Editing a minibinder against a MarR family regulator

The target is a DNA-binding MarR family transcriptional regulator.

Target sequence: MKAASRQVQFDELIHAPIRLRICASLAPLQWAEFAQLRDALEVADSVLSKHLKQLSEAGYVEVERFSKGGRSHVRVALTRNGRKAYIGHVAALRAMTDETT

Starting binder, the first template: DSEDEELAKKFMRSLGSDARDAFEIFVAGAKDRDDDDDDDEKIQKDLKLFAKDYGGDPEKYRILFDYLKKQ

Here is the predicted structure of the unmutated complex.
Amino acid sequence: MKAASRQVQFDELIHAPIRLRICASLAPLQWAEFAQLRDALEVADSVLSKHLKQLSEAGYVEVERFSKGGRSHVRVALTRNGRKAYIGHVAALRAMTDETT
Amino acid sequence: DSEDEELAKKFMRSLGSDARDAFEIFVAGAKDRDDDDDDDEKIQKDLKLFAKDYGGDPEKYRILFDYLKKQ
């Protein structure tokens, strides 16, 4: 089927260093808080927000506000499509490196 | 004040959708900070990065930031 044959697919949006790191950080999680991602990636808030917007526009992440302890928080999750795109991208990278060895 | 509110709304409408969406995420993340350290220097550095990436006046981004943070 077309979907199965296209799971291995290089994704230009995800391949940017920061966006790749965002996806990699989110992949093992149901969600992460904005502050957790910012600290793990060691980037400015503006840099993280720009890349999250780009991923969100593609439908790859979801950014949600929630309240905890009377404080506002932001959480981020890969969508189903984002997870599929990330997995396909990683598979494409592995195929490329396997071809050279 | 109401003049800053109107300037903020006008500036926000003038932004392209990419800049507006990214900036709203940035403001939401800034509200997400769990400490009292709203370092004005860090915020100003971030606002300059926005202006570099999306165009526009860093001072107008500051007015918009202050308005959205109060929301």

All structures and binding effects here are predicted, not measured.

1. Imagine a candidate that differs from the template only by F26->N, D46->L and F50->R. How would its affinity compare? Result: Far lower predicted affinity. In the template, all three residues touch target S46, with D46 hydrogen-bonding to it. The candidate has no reliable pose, perhaps because it dismantles this cluster.

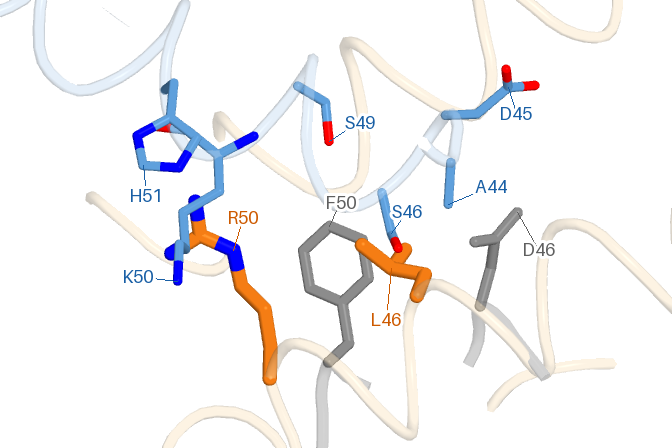
F50->R and D46->L overlaid on the template's pose near target D45, S46 and K50, with old side chains gray, new ones orange and target residues blue. Throughout, dashed lines are the polar contacts of just the one model drawn; the text goes by what most predictions agree on, which may be fewer bonds.

2. What is the effect of A22->I, R33->A, D34->N and D46->E on binding? Result: Negative, as modelled. The loop edits remove the charges that pair with target D45 and R71. That may contribute, but the candidate's placement is uncertain.

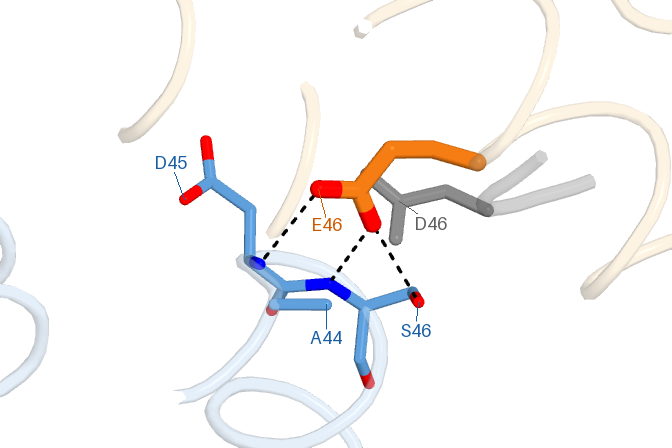
D46->E beside target A44, D45 and S46.

3. Do D18->E, F26->W and D46->L leave the target bound more firmly? Result: No, far less firmly in the prediction. No dependable pose emerges. Leucine cannot reproduce the aspartate's hydrogen bond to target S46, and tryptophan may crowd the same patch.

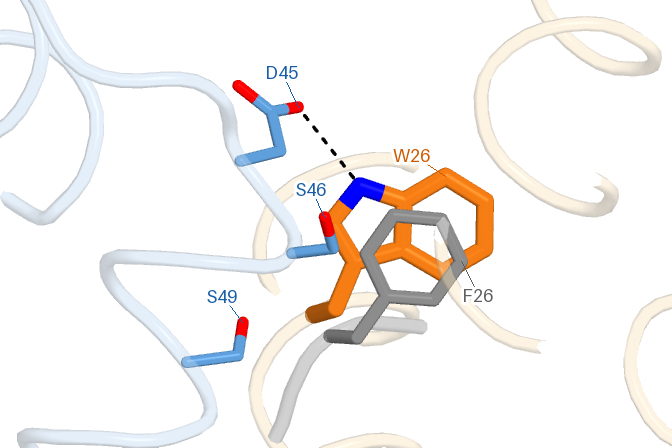
F26->W beside target D45, S46 and S49.

4. Do A30->L, D46->M and F50->N disrupt association? Result: Yes, predicted association is severely disrupted. Binder helix 3 gives up a hydrogen-bonding carboxylate and an aromatic ring at target S46, a plausible cause, although the new contacts are unresolved.

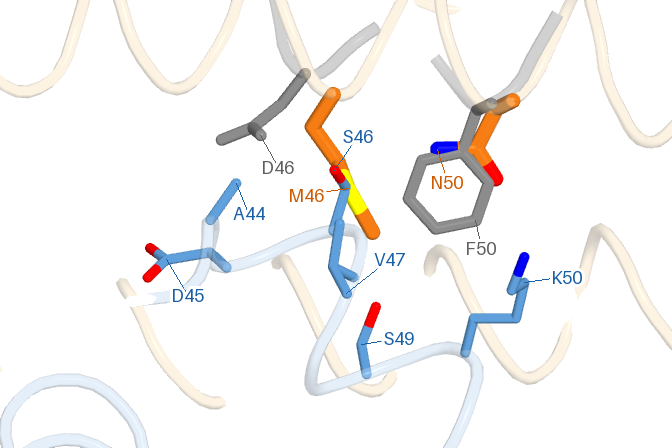
D46->M and F50->N overlaid on the template's pose near target D45, S46 and K50.

5. True or false: I25->V and Y54->H would cost some binding. Result: True, a loss is predicted. Binder I25 nestles against target F34, S49, K53 and V63, while Y54 only grazes target K50. Valine may underfill its site, but there is no trustworthy pose to check.

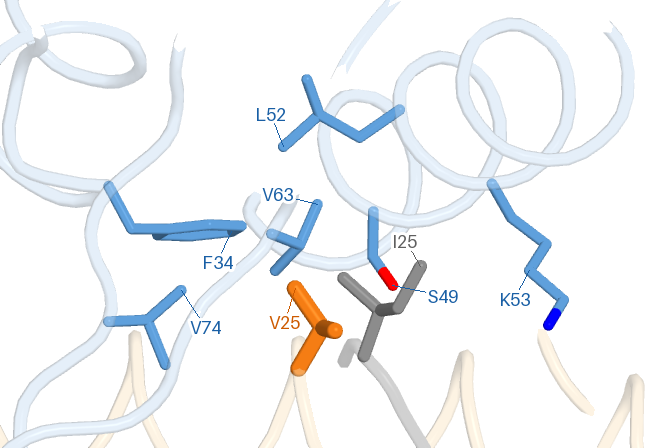
I25->V among target F34, S49, K53 and V63.

6. True or false: with R33->Y and L49->N, the candidate binds less well than the template. Result: False; it is predicted to bind better. Binder R33 pairs with target D45 but sits against the like-charged target R38; tyrosine hydrogen-bonds to both. On helix 3, asparagine turns a marginal contact into a hydrogen bond with target S46. Either edit may help, and both enter the template.

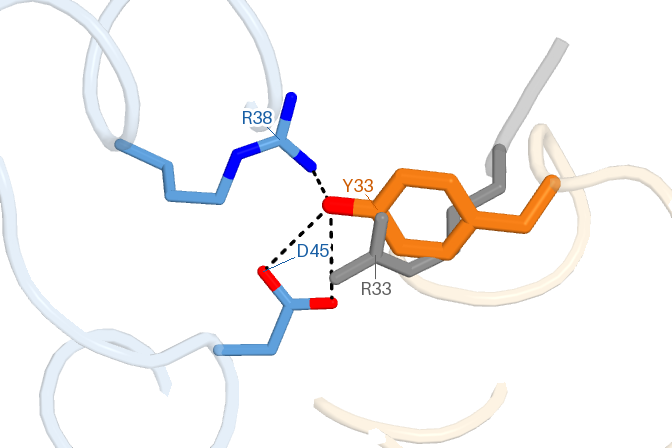
R33->Y beside target R38 and D45.

7. Imagine the template with A30->K, D46->T and N49->L. How would its affinity compare? Result: Much lower, as computed. Binder D46 hydrogen-bonds to the backbone and side chain of target S46, and N49 bonds to that serine too. Disturbing this network may explain why the candidate cannot be placed reliably.

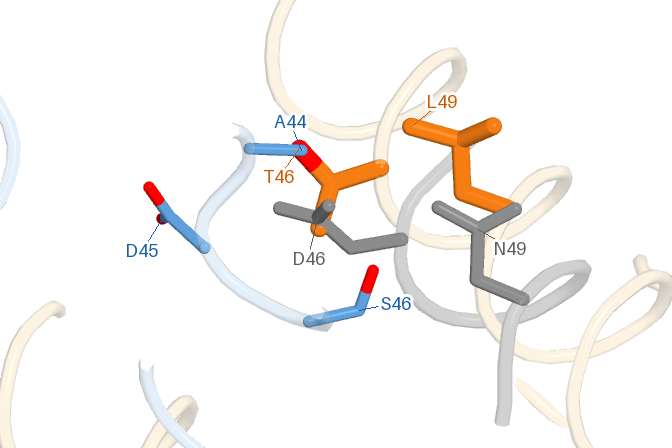
D46->T and N49->L near target A44, D45 and S46.

8. What do D18->S, D32->N, D46->G and N49->D do to binding? Result: The predicted effect is strongly negative, and the pose unclear. Removing a like charge near target E33 apparently cannot offset changing the partners of target K53 and S46. Glycine may also loosen binder helix 3.

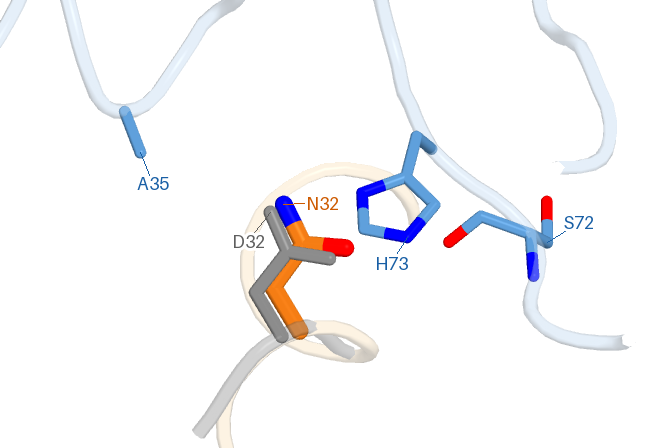
D32->N near target A35, S72 and H73.

9. Is the target held more firmly with E24->R, F26->L and K31->N? Result: No, about as firmly in the model. Binder position 24 swaps a salt bridge with target R65 for a like-charge pairing, and N49 loses its hydrogen bond. However, leucine still covers target D45, and the new N31 hydrogen-bonds to target R71 and S72. Gains and losses may cancel, and the template stays.

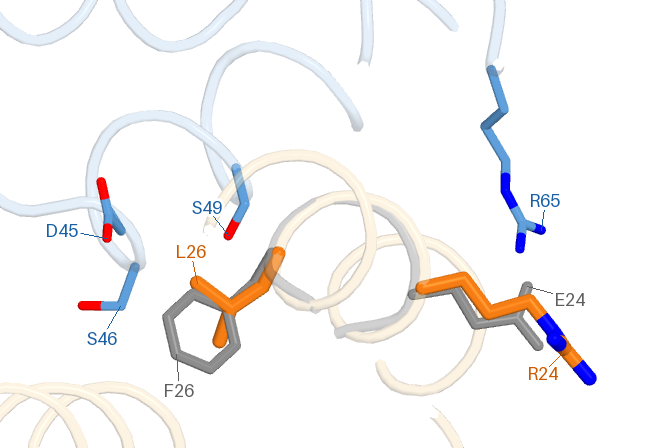
F26->L and E24->R near target D45, S46 and R65.

10. Do D18->A and F50->H disrupt association? Result: Yes, heavily, according to the prediction. Alanine cannot keep the salt bridge to target K53, and histidine may cover target S46 less well than phenylalanine. The pose is uncertain, and neither edit can be singled out.

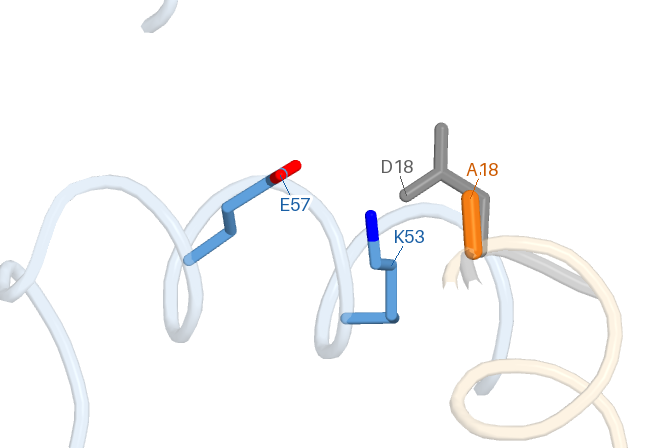
D18->A overlaid on the template's pose near target K53 and E57.

11. True or false: A30->K, D32->S, K42->E and K69->Y would cost some binding. Result: False; predicted binding improves. Lysine forms a salt bridge with target D45, which alanine hardly reaches. Serine removes a negative charge near target E33 and rests against target H73. Binder positions 42 and 69 make no lasting contact. All four edits join the template, suggesting that K30 is not the trouble in candidate 7.

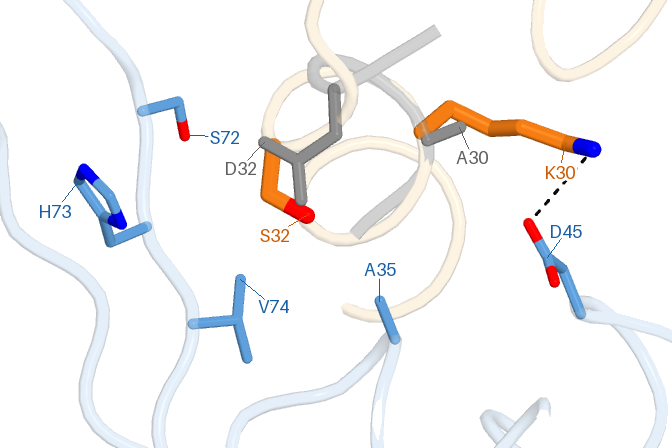
D32->S and A30->K near target D45, S72 and H73.

12. True or false: with I25->V and K31->L, binding falls short of the template's. Result: True, it is predicted to fall far short. Valine keeps target F34, S49 and V63 but loses K53, while binder position 31 stays peripheral. Together with candidate 5, this hints that isoleucine's extra carbon matters.

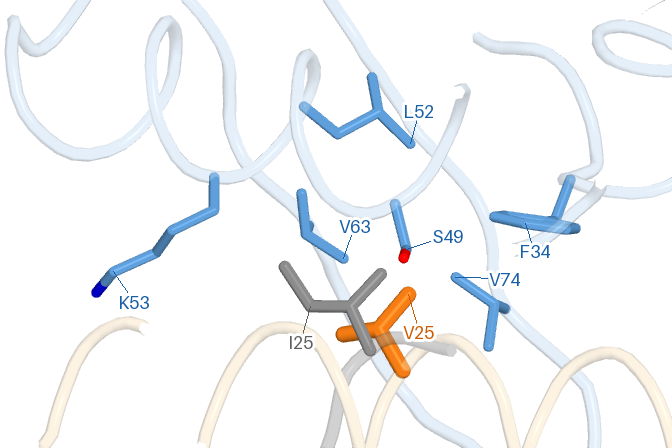
I25->V among target F34, S49, K53 and V63.

13. Imagine a candidate carrying F26->Y, Y33->R and D34->G. How would its affinity compare? Result: Far lower modelled affinity. Binder position 26 keeps its packing, but arginine again puts positive charge beside target R38, and glycine drops the salt bridge to target R71. Hydrogen bonds from binder A22 to target S49 and from D46 to the target S46 backbone also vanish, so the cause may be shared.

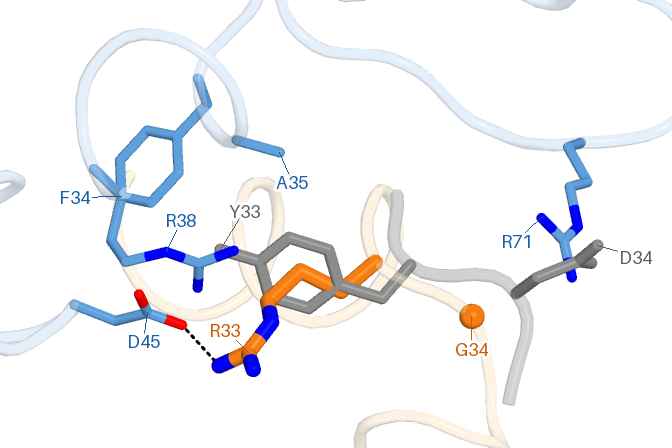
Y33->R and D34->G near target R38, D45 and R71.

14. What is the effect of A22->I and E24->A? Result: Sharply negative for predicted binding, with no settled pose. Binder A22 lies against target K53, its backbone hydrogen-bonded to target S49, so a branched side chain may not fit. Binder E24 only brushes target R65 in this template.

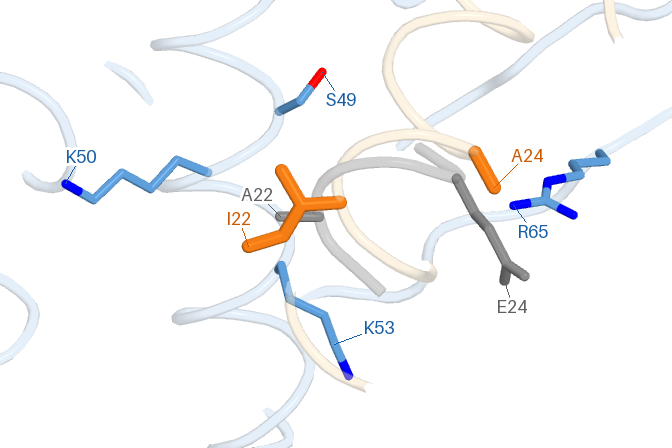
A22->I and E24->A near target S49, K53 and R65.

15. Do S2->N, G29->A and D34->P leave the target bound more firmly? Result: Yes, more firmly, as predicted. Alanine's methyl group meets target F34, which glycine scarcely reaches, and may steady binder helix 2. Proline gives up the salt bridge to target R71, and binder Y33 shifts from target R38 to E33, so those old contacts seem dispensable. Binder position 2 stays off the interface. All three edits carry forward.

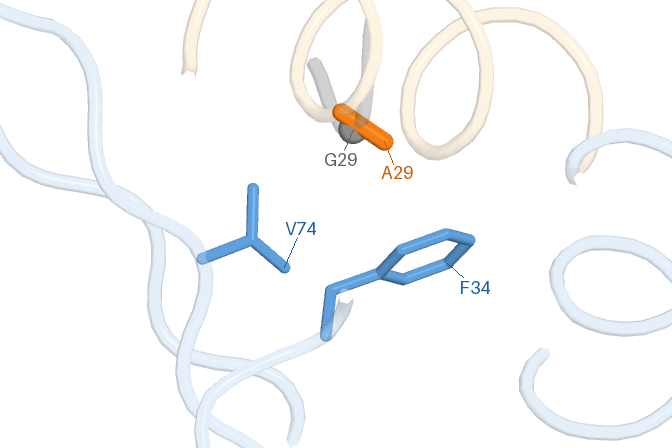
G29->A beside target F34 and V74.

16. Do S17->F, D46->N, N49->V and Y54->F disrupt association? Result: Yes, computed association suffers greatly. Binder S17 skims target K53 and Y54 leans on target K50, while D46 and N49 hydrogen-bond to target S46. Weakening those bonds is a possible cause, though no credible pose confirms it.

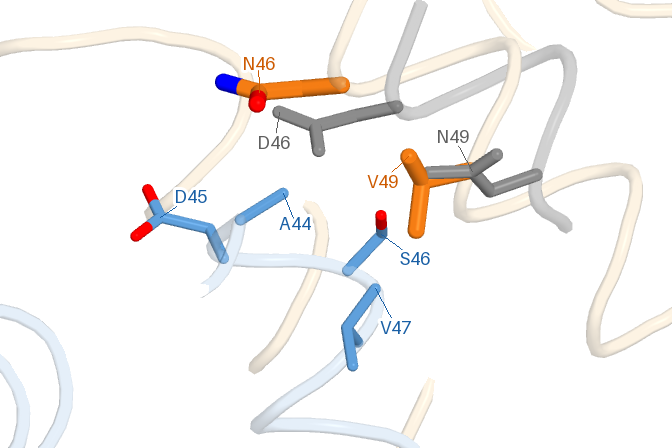
D46->N and N49->V overlaid on the template's pose near target D45, S46 and V47.

17. True or false: D18->W, A22->D, S32->E and D46->Y would cost some binding. Result: True, a large loss is expected. Bulky rings replace the aspartates that engage target K53 and S46, probably spoiling both polar contacts. The candidate's own arrangement is undetermined.

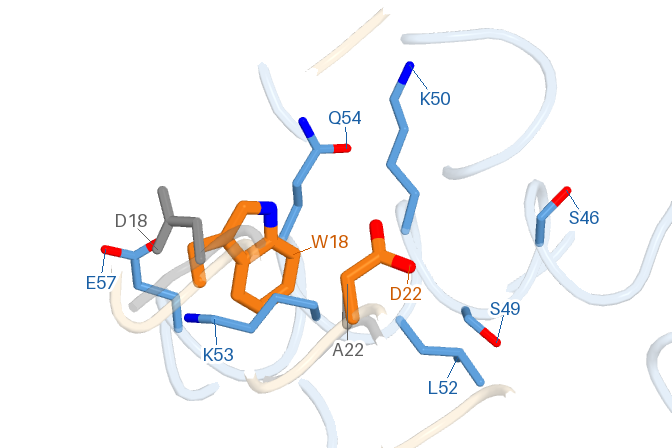
D18->W and A22->D overlaid on the template's pose near target S49, K53 and E57.

18. True or false: with D37->E, Q44->E and K45->R, the candidate no longer binds as well as the template. Result: False; it binds better in the prediction. None of these loop and helix 3 residues holds a target contact before or after. Elsewhere, binder Y33 regains target R38 while binder D36 loses its salt bridge to it. The contacts do not clearly explain the gain. All three edits are kept.

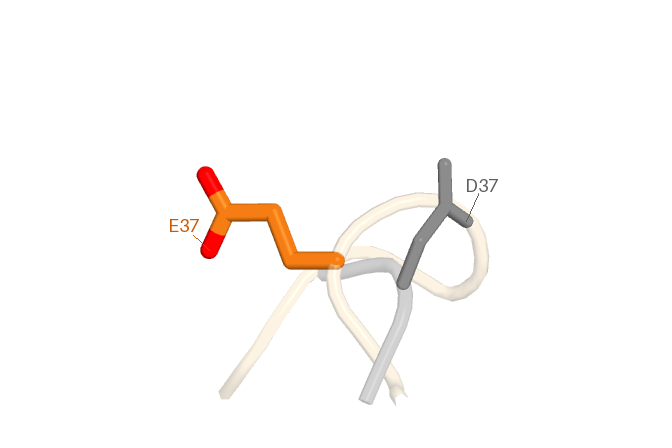
D37->E, with no target residue close enough to draw.

Candidate 18 is the best overall, with a confidently modelled interface and far better predicted binding than the start: DNEDEELAKKFMRSLGSDARDAFEIFVAAKKSYPDDEDDDEEIERDLKNFAKDYGGDPEKYRILFDYLYKQ

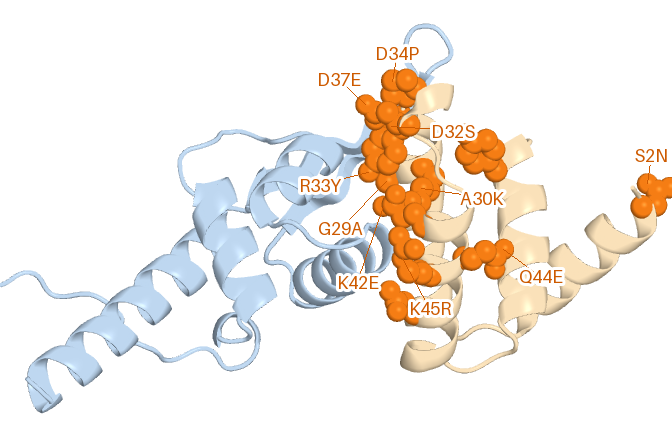
The final complex, with the target pale blue, the binder pale orange and side chains that differ from the start as orange spheres.

The predictions favor a binder whose helix 2 supplies closely fitted nonpolar side chains: a small A22 against target K53, I25 against target F34 and V63, F26 over target D45 and S46, and A29 on target F34. Around these, they favor complementary charges, with binder D18 and D21 facing target K53, D53 facing target K50, and K30 facing target D45. Where the target's oppositely charged R38 and D45 lie together, a neutral hydrogen-bonding tyrosine at binder position 33 appears to suit both. On helix 3, binder D46, N49 and F50 surround target S46 with hydrogen bonds and aromatic packing.

The predictions argue most consistently against replacing binder D46, and also against replacing D18 or F50, enlarging A22, shortening I25 or restoring arginine at position 33. Because every candidate combines edits, each of these preferences remains an inference.